How do you grip a protein surface made largely of β-strands, where small hydrophobic patches lie among threonines and charged side chains? Every polar group that a binder covers gives up water and needs a partner in return. That was the problem posed by this site on a periplasmic mercuric ion binding protein from Alteromonadales.

The target's sequence: MKKLITVSILLSSMLMFGNTLAMQHSEVTSNVATQEVTTKVFSIEKMTCKMCHITVRKAMEKVDGVVKATVDYDAKTATVLFDPNKTSIEAIALASTNIGYPAKVKTTK

The starting binder, a nanobody: QVQLVESGGALVQPGGSLRLSCAASGFTDSYANRRWYRQAPGKEREWVAGMYGSDGITSYEDSVKGRFTISRDDARNTVYLQMNSLKPEDTAVYYCNVLLDGQYWGQGTQVTVSS

Computed backbone of the complex, before any changes:
């Protein structure tokens, strides 16, 4: 027959507790405070000196959206924590590649 | 305070297997790098294997590829090193390590491969 649409039921209960409306309008900046982050690992070529890992770390951390880069000289890797809404694996890899250290994202085997 | 405790080192014959464990505390590991190093008598400590980032990307030193496997149990904050087809040159003290804001080391566990 006809479908029953009764939305009103949620009704009352919400409003009984009052005054959260002001909080909802308070802060666009509150939404900005939640940074989405992810972690990816890159292979790094041509790191042949002990100081090379510092150069790679600095280059990756200059990319807007990178929170932290941790470079392992022994494994020839960089572990990068970044905001995927601000940057990408390609941009991060390019930052290292452009300064002479070719980088590629590693995937699970 | 970060603490790392290795276990599982033993004397085994060539061709044998061992599993090392590294129990960790004092950090939550969404992006910390968990590594195994070893030091043979008279030699410098060398990297053996690592598990990197939250995706658990593994990497191995060439001489152990195909014989050693790193794995983890996140619920216990523990990393393992499965060592198969052991050779006399695998004889060393094995150390676990965490690369985070700096490096943190365990006390080591002795592995001896000898007939």

All the structures and binding effects here were predicted by computer, and none was measured at the bench. Numbering runs sequentially along each chain, without an antibody scheme. Each round changed the best design so far, the incumbent.

## Round 1: Y52E/I57V/L99K

In the binder's CDR2, Tyr52 lay against target Val41, Asp72 and Ala75, hydrogen-bonding to Asp72, while Ile57 covered target Val41 and Lys106 through Thr108. In CDR3, Leu99 rested on target Thr70 and Asp72. Following Y52E/I57V/L99K, predicted affinity fell far below the incumbent's. No reliable complex emerged. Burying two new charges may have been costly, but no change was isolated.

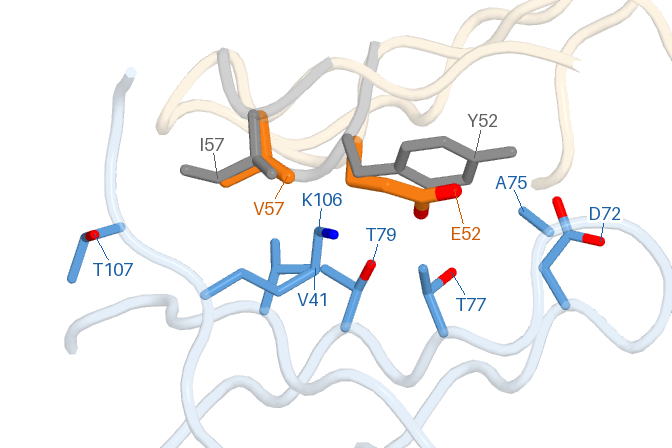
Y52E and I57V overlaid on the earlier pose near target Val41, Asp72 and Lys106, with old side chains gray, new ones orange and target residues blue. Dashes in these pictures mark polar contacts in a single prediction; the text goes by what most predictions agree on, which may be fewer bonds.

## Round 2: D101Y

Asp101 in CDR3 only grazed target Lys68. With D101Y in place, the target was predicted to be engaged far worse than by the incumbent. The binder could not be placed with confidence, and so slight a contact does not explain the loss.

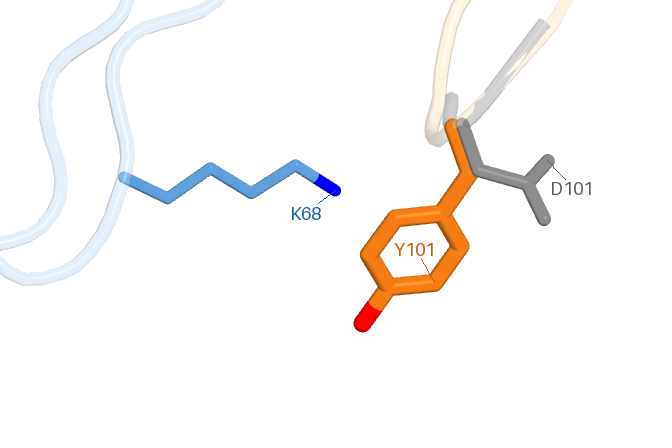
D101Y overlaid on the earlier pose beside target Lys68.

## Round 3: L99Y

This change put an aromatic ring where binder Leu99 met target Thr70 and Asp72. The L99Y variant was computed to be a much weaker binder than the incumbent. Its docking was uncertain, perhaps because tyrosine was too large and rigid for the space.

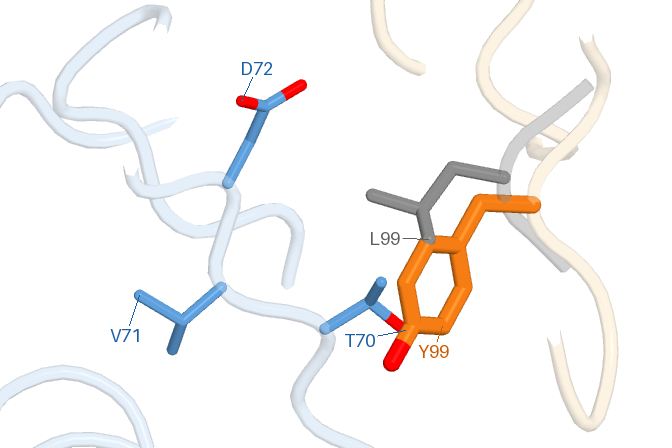
L99Y beside target Thr70, Val71 and Asp72.

## Round 4: Y31W/N33P/D55E

In CDR1, Tyr31 touched target Leu81 and Asn33 hydrogen-bonded to target Thr79. In CDR2, Asp55 formed a salt bridge with target Lys40. Modelled binding strength for Y31W/N33P/D55E seemed higher than for the incumbent, and this variant took its place.

Trp31 now lay against target Thr39 and Lys68, and Pro33 against Thr70. Binder Glu55 and Ser54 both hydrogen-bonded to target Thr39, the serine through backbone and side chain. A broader ring, a stiffer loop or the new hydrogen bonds could each have helped.

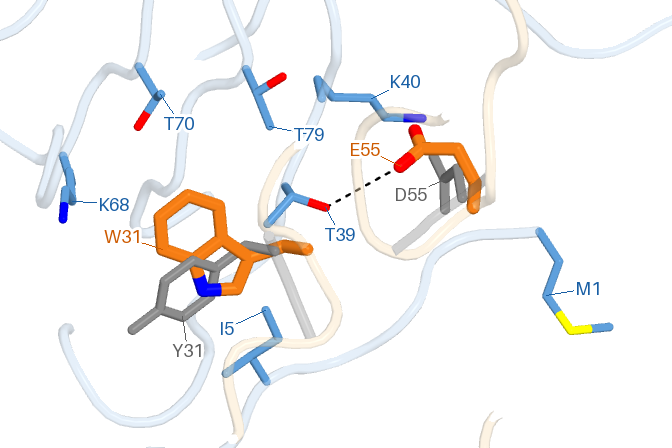
Y31W and D55E among target Thr39, Lys40, Lys68, Thr70 and Thr79.

## Round 5: Y52N/I57S/L100E

Binder Tyr52 and Ile57 shared target Val41, reaching also to Asp72 and the Lys106 loop respectively, while Leu100 in CDR3 brushed target Lys68. What Y52N/I57S/L100E produced was weaker predicted binding than the incumbent's.

Asn52 and Ser57 still touched Val41 and hydrogen-bonded to target Thr77 and Lys106, respectively. Binder Thr58 and Ser59 also bonded to Lys106, and Glu100 skimmed target Thr70. The added hydrogen bonds may not have repaid the lost packing.

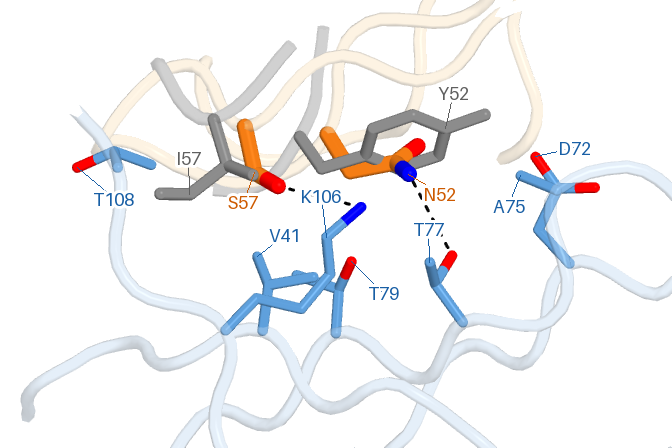
Y52N and I57S near target Val41, Thr77 and Lys106.

## Round 6: G102S

Gly102 in CDR3 had no lasting contact with the target. G102S on the binder left computed binding about flat against the incumbent. The serine found no steady partner either, and it was not kept.

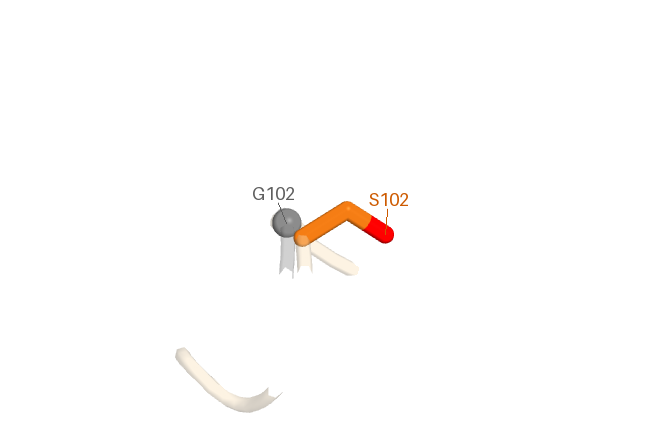
G102S, with no target residue close enough to draw.

## Round 7: Y52F/G53Y/S54G

In CDR2, Tyr52 hydrogen-bonded to target Asp72 and Ser54 to target Thr39, while Gly53 lightly touched target Thr39, Val41 and Thr79. After Y52F/G53Y/S54G, expected affinity dropped steeply from the incumbent's. No dependable arrangement was found. Removing two bonding hydroxyls and crowding a ring into a glycine's place were both plausible causes.

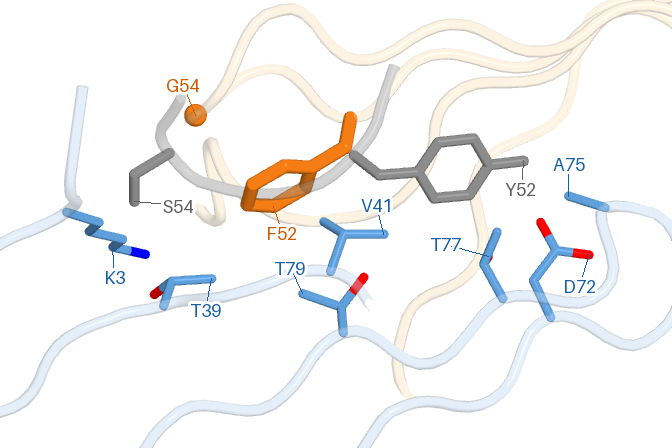
Y52F and S54G near target Thr39, Val41 and Asp72.

## Round 8: L99E

Here binder Leu99, lying on target Thr70 and Asp72, became an acid. With L99E, modelled engagement of the target was much poorer than the incumbent's. The complex was left unresolved, but a carboxylate there would probably repel Asp72 and sacrifice nonpolar contact.

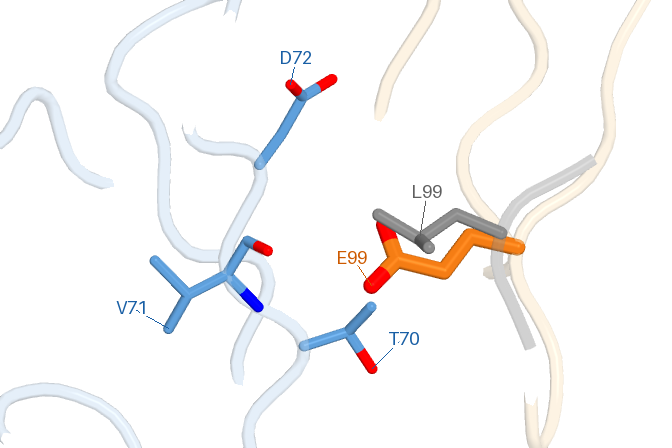
L99E overlaid on the earlier pose beside target Thr70, Val71 and Asp72.

## Round 9: L99K

The same leucine, next to target Thr70 and Asp72, now became a base. The L99K variant was a far weaker predicted binder than the incumbent.

Lys99 kept the Thr70 contact and hydrogen-bonded to the backbone of target Val71, and binder Trp31 gained target Thr79. Yet the lysine neither packed against Asp72 nor formed a salt bridge with it. Taken with tyrosine and glutamate, this suggested that leucine's compact, nonpolar shape mattered more than charge.

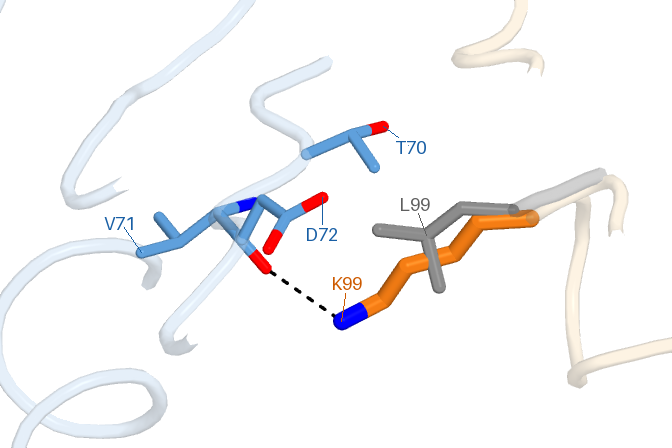
L99K beside target Thr70, Val71 and Asp72.

## Round 10: R35L/L100Y/D101Y

Arg35 in CDR1 lay against target Asp72 in a salt bridge, whereas binder Leu100 and Asp101 scarcely reached target Lys68. Computed binding strength for R35L/L100Y/D101Y seemed far below the incumbent's. There was no trustworthy structure. Losing the bridge probably hurt, but D101Y had already been damaging alone.

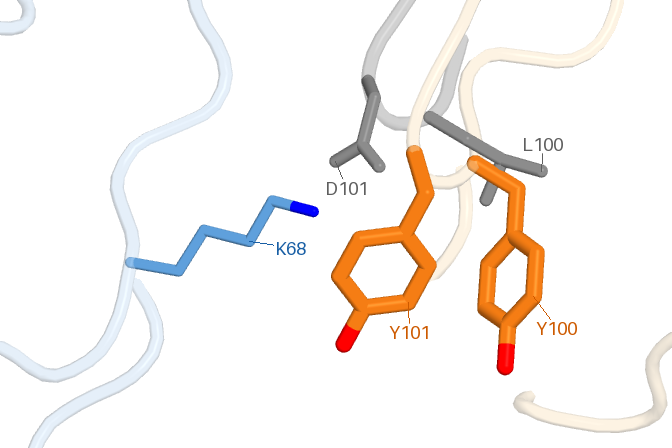
L100Y and D101Y overlaid on the earlier pose near target Lys68.

## Round 11: Y52T

Binder Tyr52, which spanned target Val41, Asp72 and Ala75 and hydrogen-bonded to Asp72, shrank to threonine. What Y52T produced was much tighter predicted binding, and the variant became the incumbent.

Thr52 kept Val41, let go of Asp72 and Ala75, and hydrogen-bonded to target Thr79, which binder Trp31 now also touched. Threonine's methyl and hydroxyl may have suited this pairing of a hydrophobic and a polar neighbour. Asparagine had also been smaller and polar, but it lacked the methyl and came with other changes.

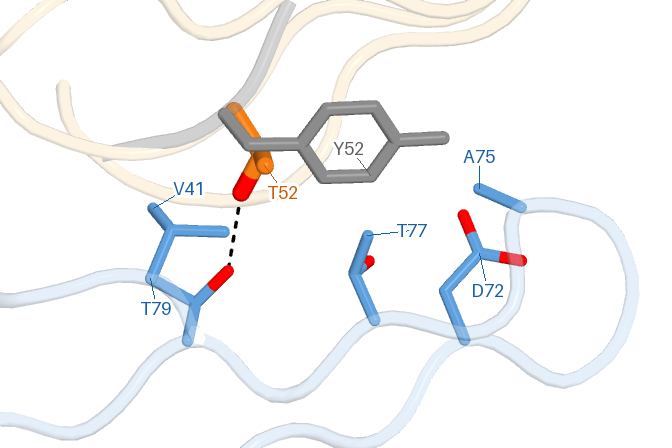
Y52T among target Val41, Asp72, Ala75 and Thr79.

## Round 12: R35Y

Binder Arg35, the salt-bridge partner of target Asp72, was now replaced on its own. R35Y sent predicted binding far down against the incumbent. No convincing complex formed, presumably because a neutral ring could not match arginine's charge and reach.

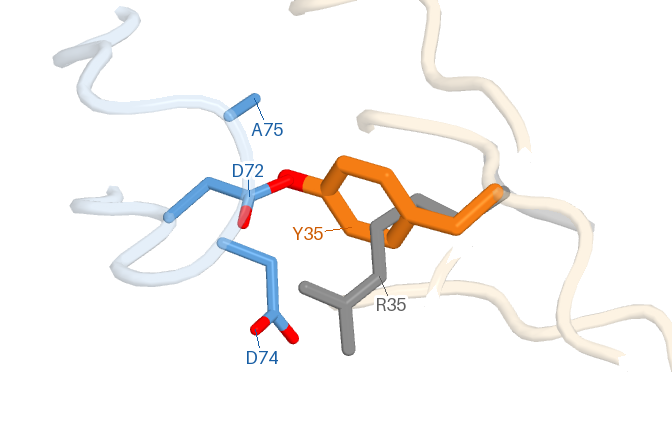
R35Y overlaid on the earlier pose near target Asp72, Asp74 and Ala75.

## Round 13: S54Y/E55M/L99T

In this incumbent, Glu55 formed a salt bridge with target Lys40 and touched Thr108. Binder Ser54 still bonded to target Thr39, and Leu99 covered target Thr70 and Asp72. Following S54Y/E55M/L99T, modelled affinity decreased sharply from the incumbent's. The binder's placement was uncertain, and with three contact residues changed, the blame could not be divided.

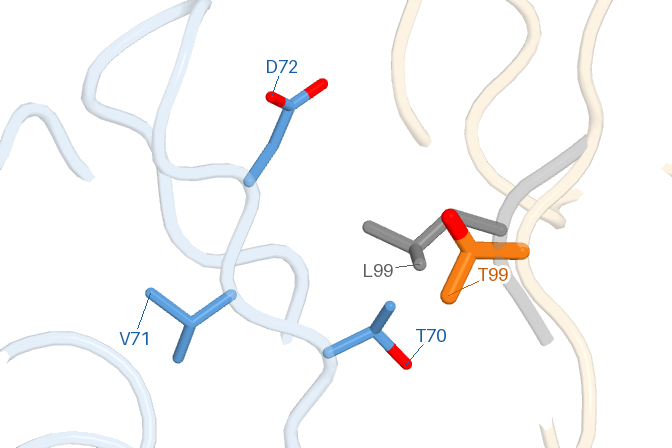
L99T overlaid on the earlier pose beside target Thr70, Val71 and Asp72.

## Round 14: P33H/S59N/L99A

Binder Pro33 and Leu99 both leaned on target Thr70, the leucine also on Asp72, while Ser59 in CDR2 grazed target Ala75. With P33H/S59N/L99A in place, the target was expected to be held far less well than by the incumbent. No clear binding geometry appeared, possibly because packing around Thr70 was disturbed twice over.

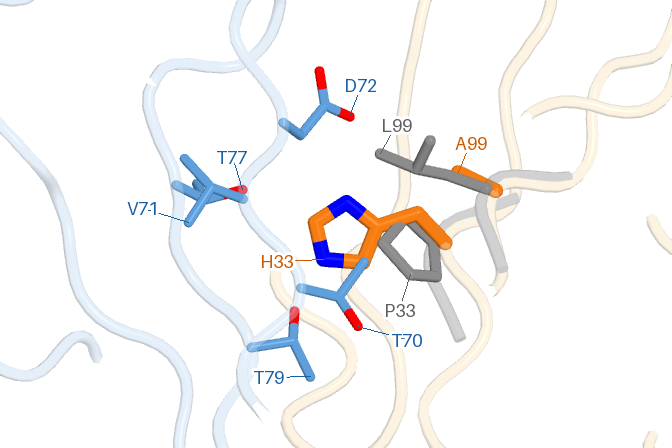
P33H and L99A overlaid on the earlier pose near target Thr70, Asp72 and Thr79.

## Round 15: P33R/R35I/T52I

Binder Pro33 met target Thr70, Arg35 paired with target Asp72, and Thr52 joined target Val41 and Thr79. The P33R/R35I/T52I variant was modelled as a much weaker binder than the incumbent. It gave no reliable structure. The isoleucines could supply neither the salt bridge nor the hydroxyl, and the new arginine apparently did not compensate.

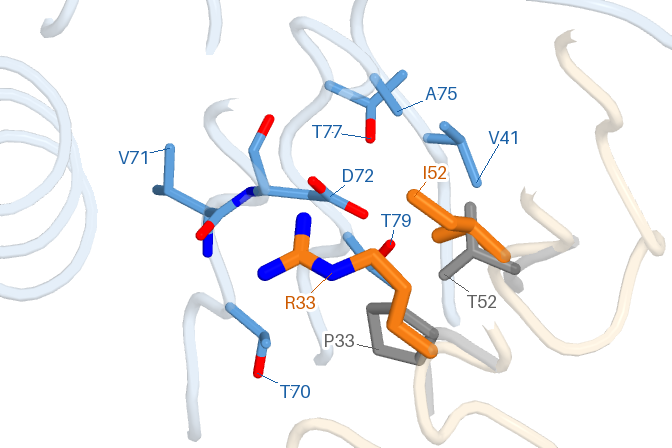
T52I and P33R overlaid on the earlier pose near target Val41, Thr70 and Thr79.

## Round 16: E55Q

Binder Glu55, paired with target Lys40 and resting on Thr108, became its neutral amide. Predicted binding strength for E55Q seemed lower than the incumbent's. Gln55 hardly reached either residue, and binder Ser54 lost its hydrogen bonds to target Thr39. The charge may therefore have anchored this stretch of CDR2.

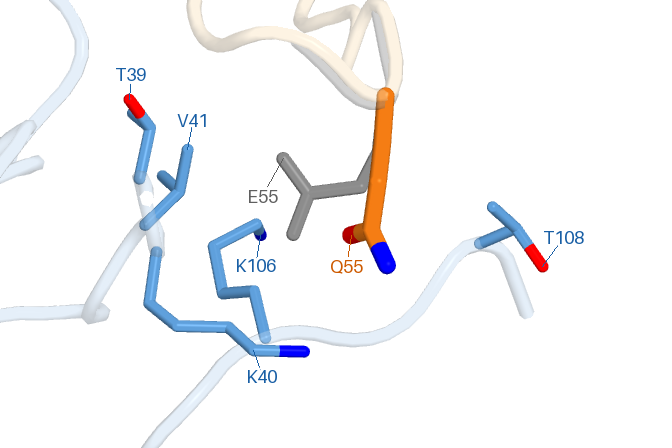
E55Q near target Thr39, Lys40 and Thr108.

## Round 17: S54I

Binder Ser54 held target Thr39 through both backbone and side chain. What S54I produced was weaker computed binding than the incumbent's. Ile54 merely packed against Thr39. Binder Trp31 traded target Thr39 for Thr70, Pro33 lost that Thr70 contact, and Thr52 lost its bond to target Thr79. The bulkier residue seemed to have shifted both loops against the target.

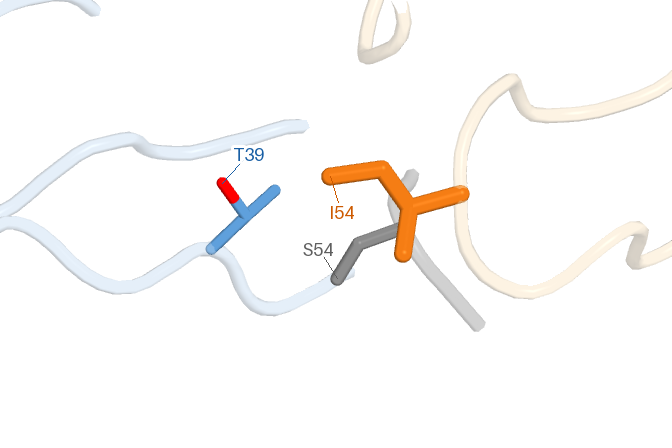
S54I beside target Thr39.

## What this target wants

The best design was the round 11 variant, Y31W/N33P/Y52T/D55E, predicted to bind far better than the start through a confidently modelled interface.

Its sequence: QVQLVESGGALVQPGGSLRLSCAASGFTDSWAPRRWYRQAPGKEREWVAGMTGSEGITSYEDSVKGRFTISRDDARNTVYLQMNSLKPEDTAVYYCNVLLDGQYWGQGTQVTVSS

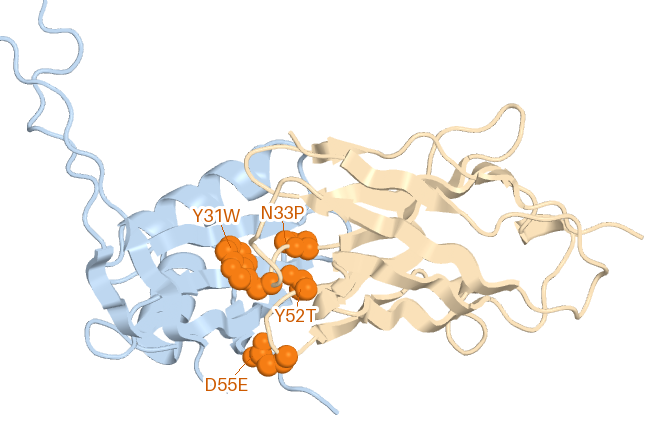
The whole final complex, with the target pale blue, the binder pale orange and side chains that differ from the start as orange spheres.

Around target Thr70 and Asp72, the predictions favored a positively charged Arg35 and a medium-sized, nonpolar Leu99 on the binder. In CDR2 they favored small hydroxyl residues, Thr52 for target Val41 and Thr79 and Ser54 for target Thr39, followed by an acid at 55 for target Lys40.

In CDR1, broad Trp31 covered target Thr39, Lys68, Thr79 and Leu81, and Pro33 met Thr70. Hydrophobic binder Ile57 spanned target Val41 and Lys106 through Thr108. None of these three was tested alone. Binder Asp29, paired with target Lys68, and framework Tyr37 and Trp47, on the target's Asp74 loop, were never varied.

The predictions argued against charged or aromatic residues at binder position 99, neutral ones at 35 or 55, bulk at 54 and tyrosine at 101. Overall, they favored keeping the snug nonpolar contacts and giving the target's polar groups partners of suitable size and charge.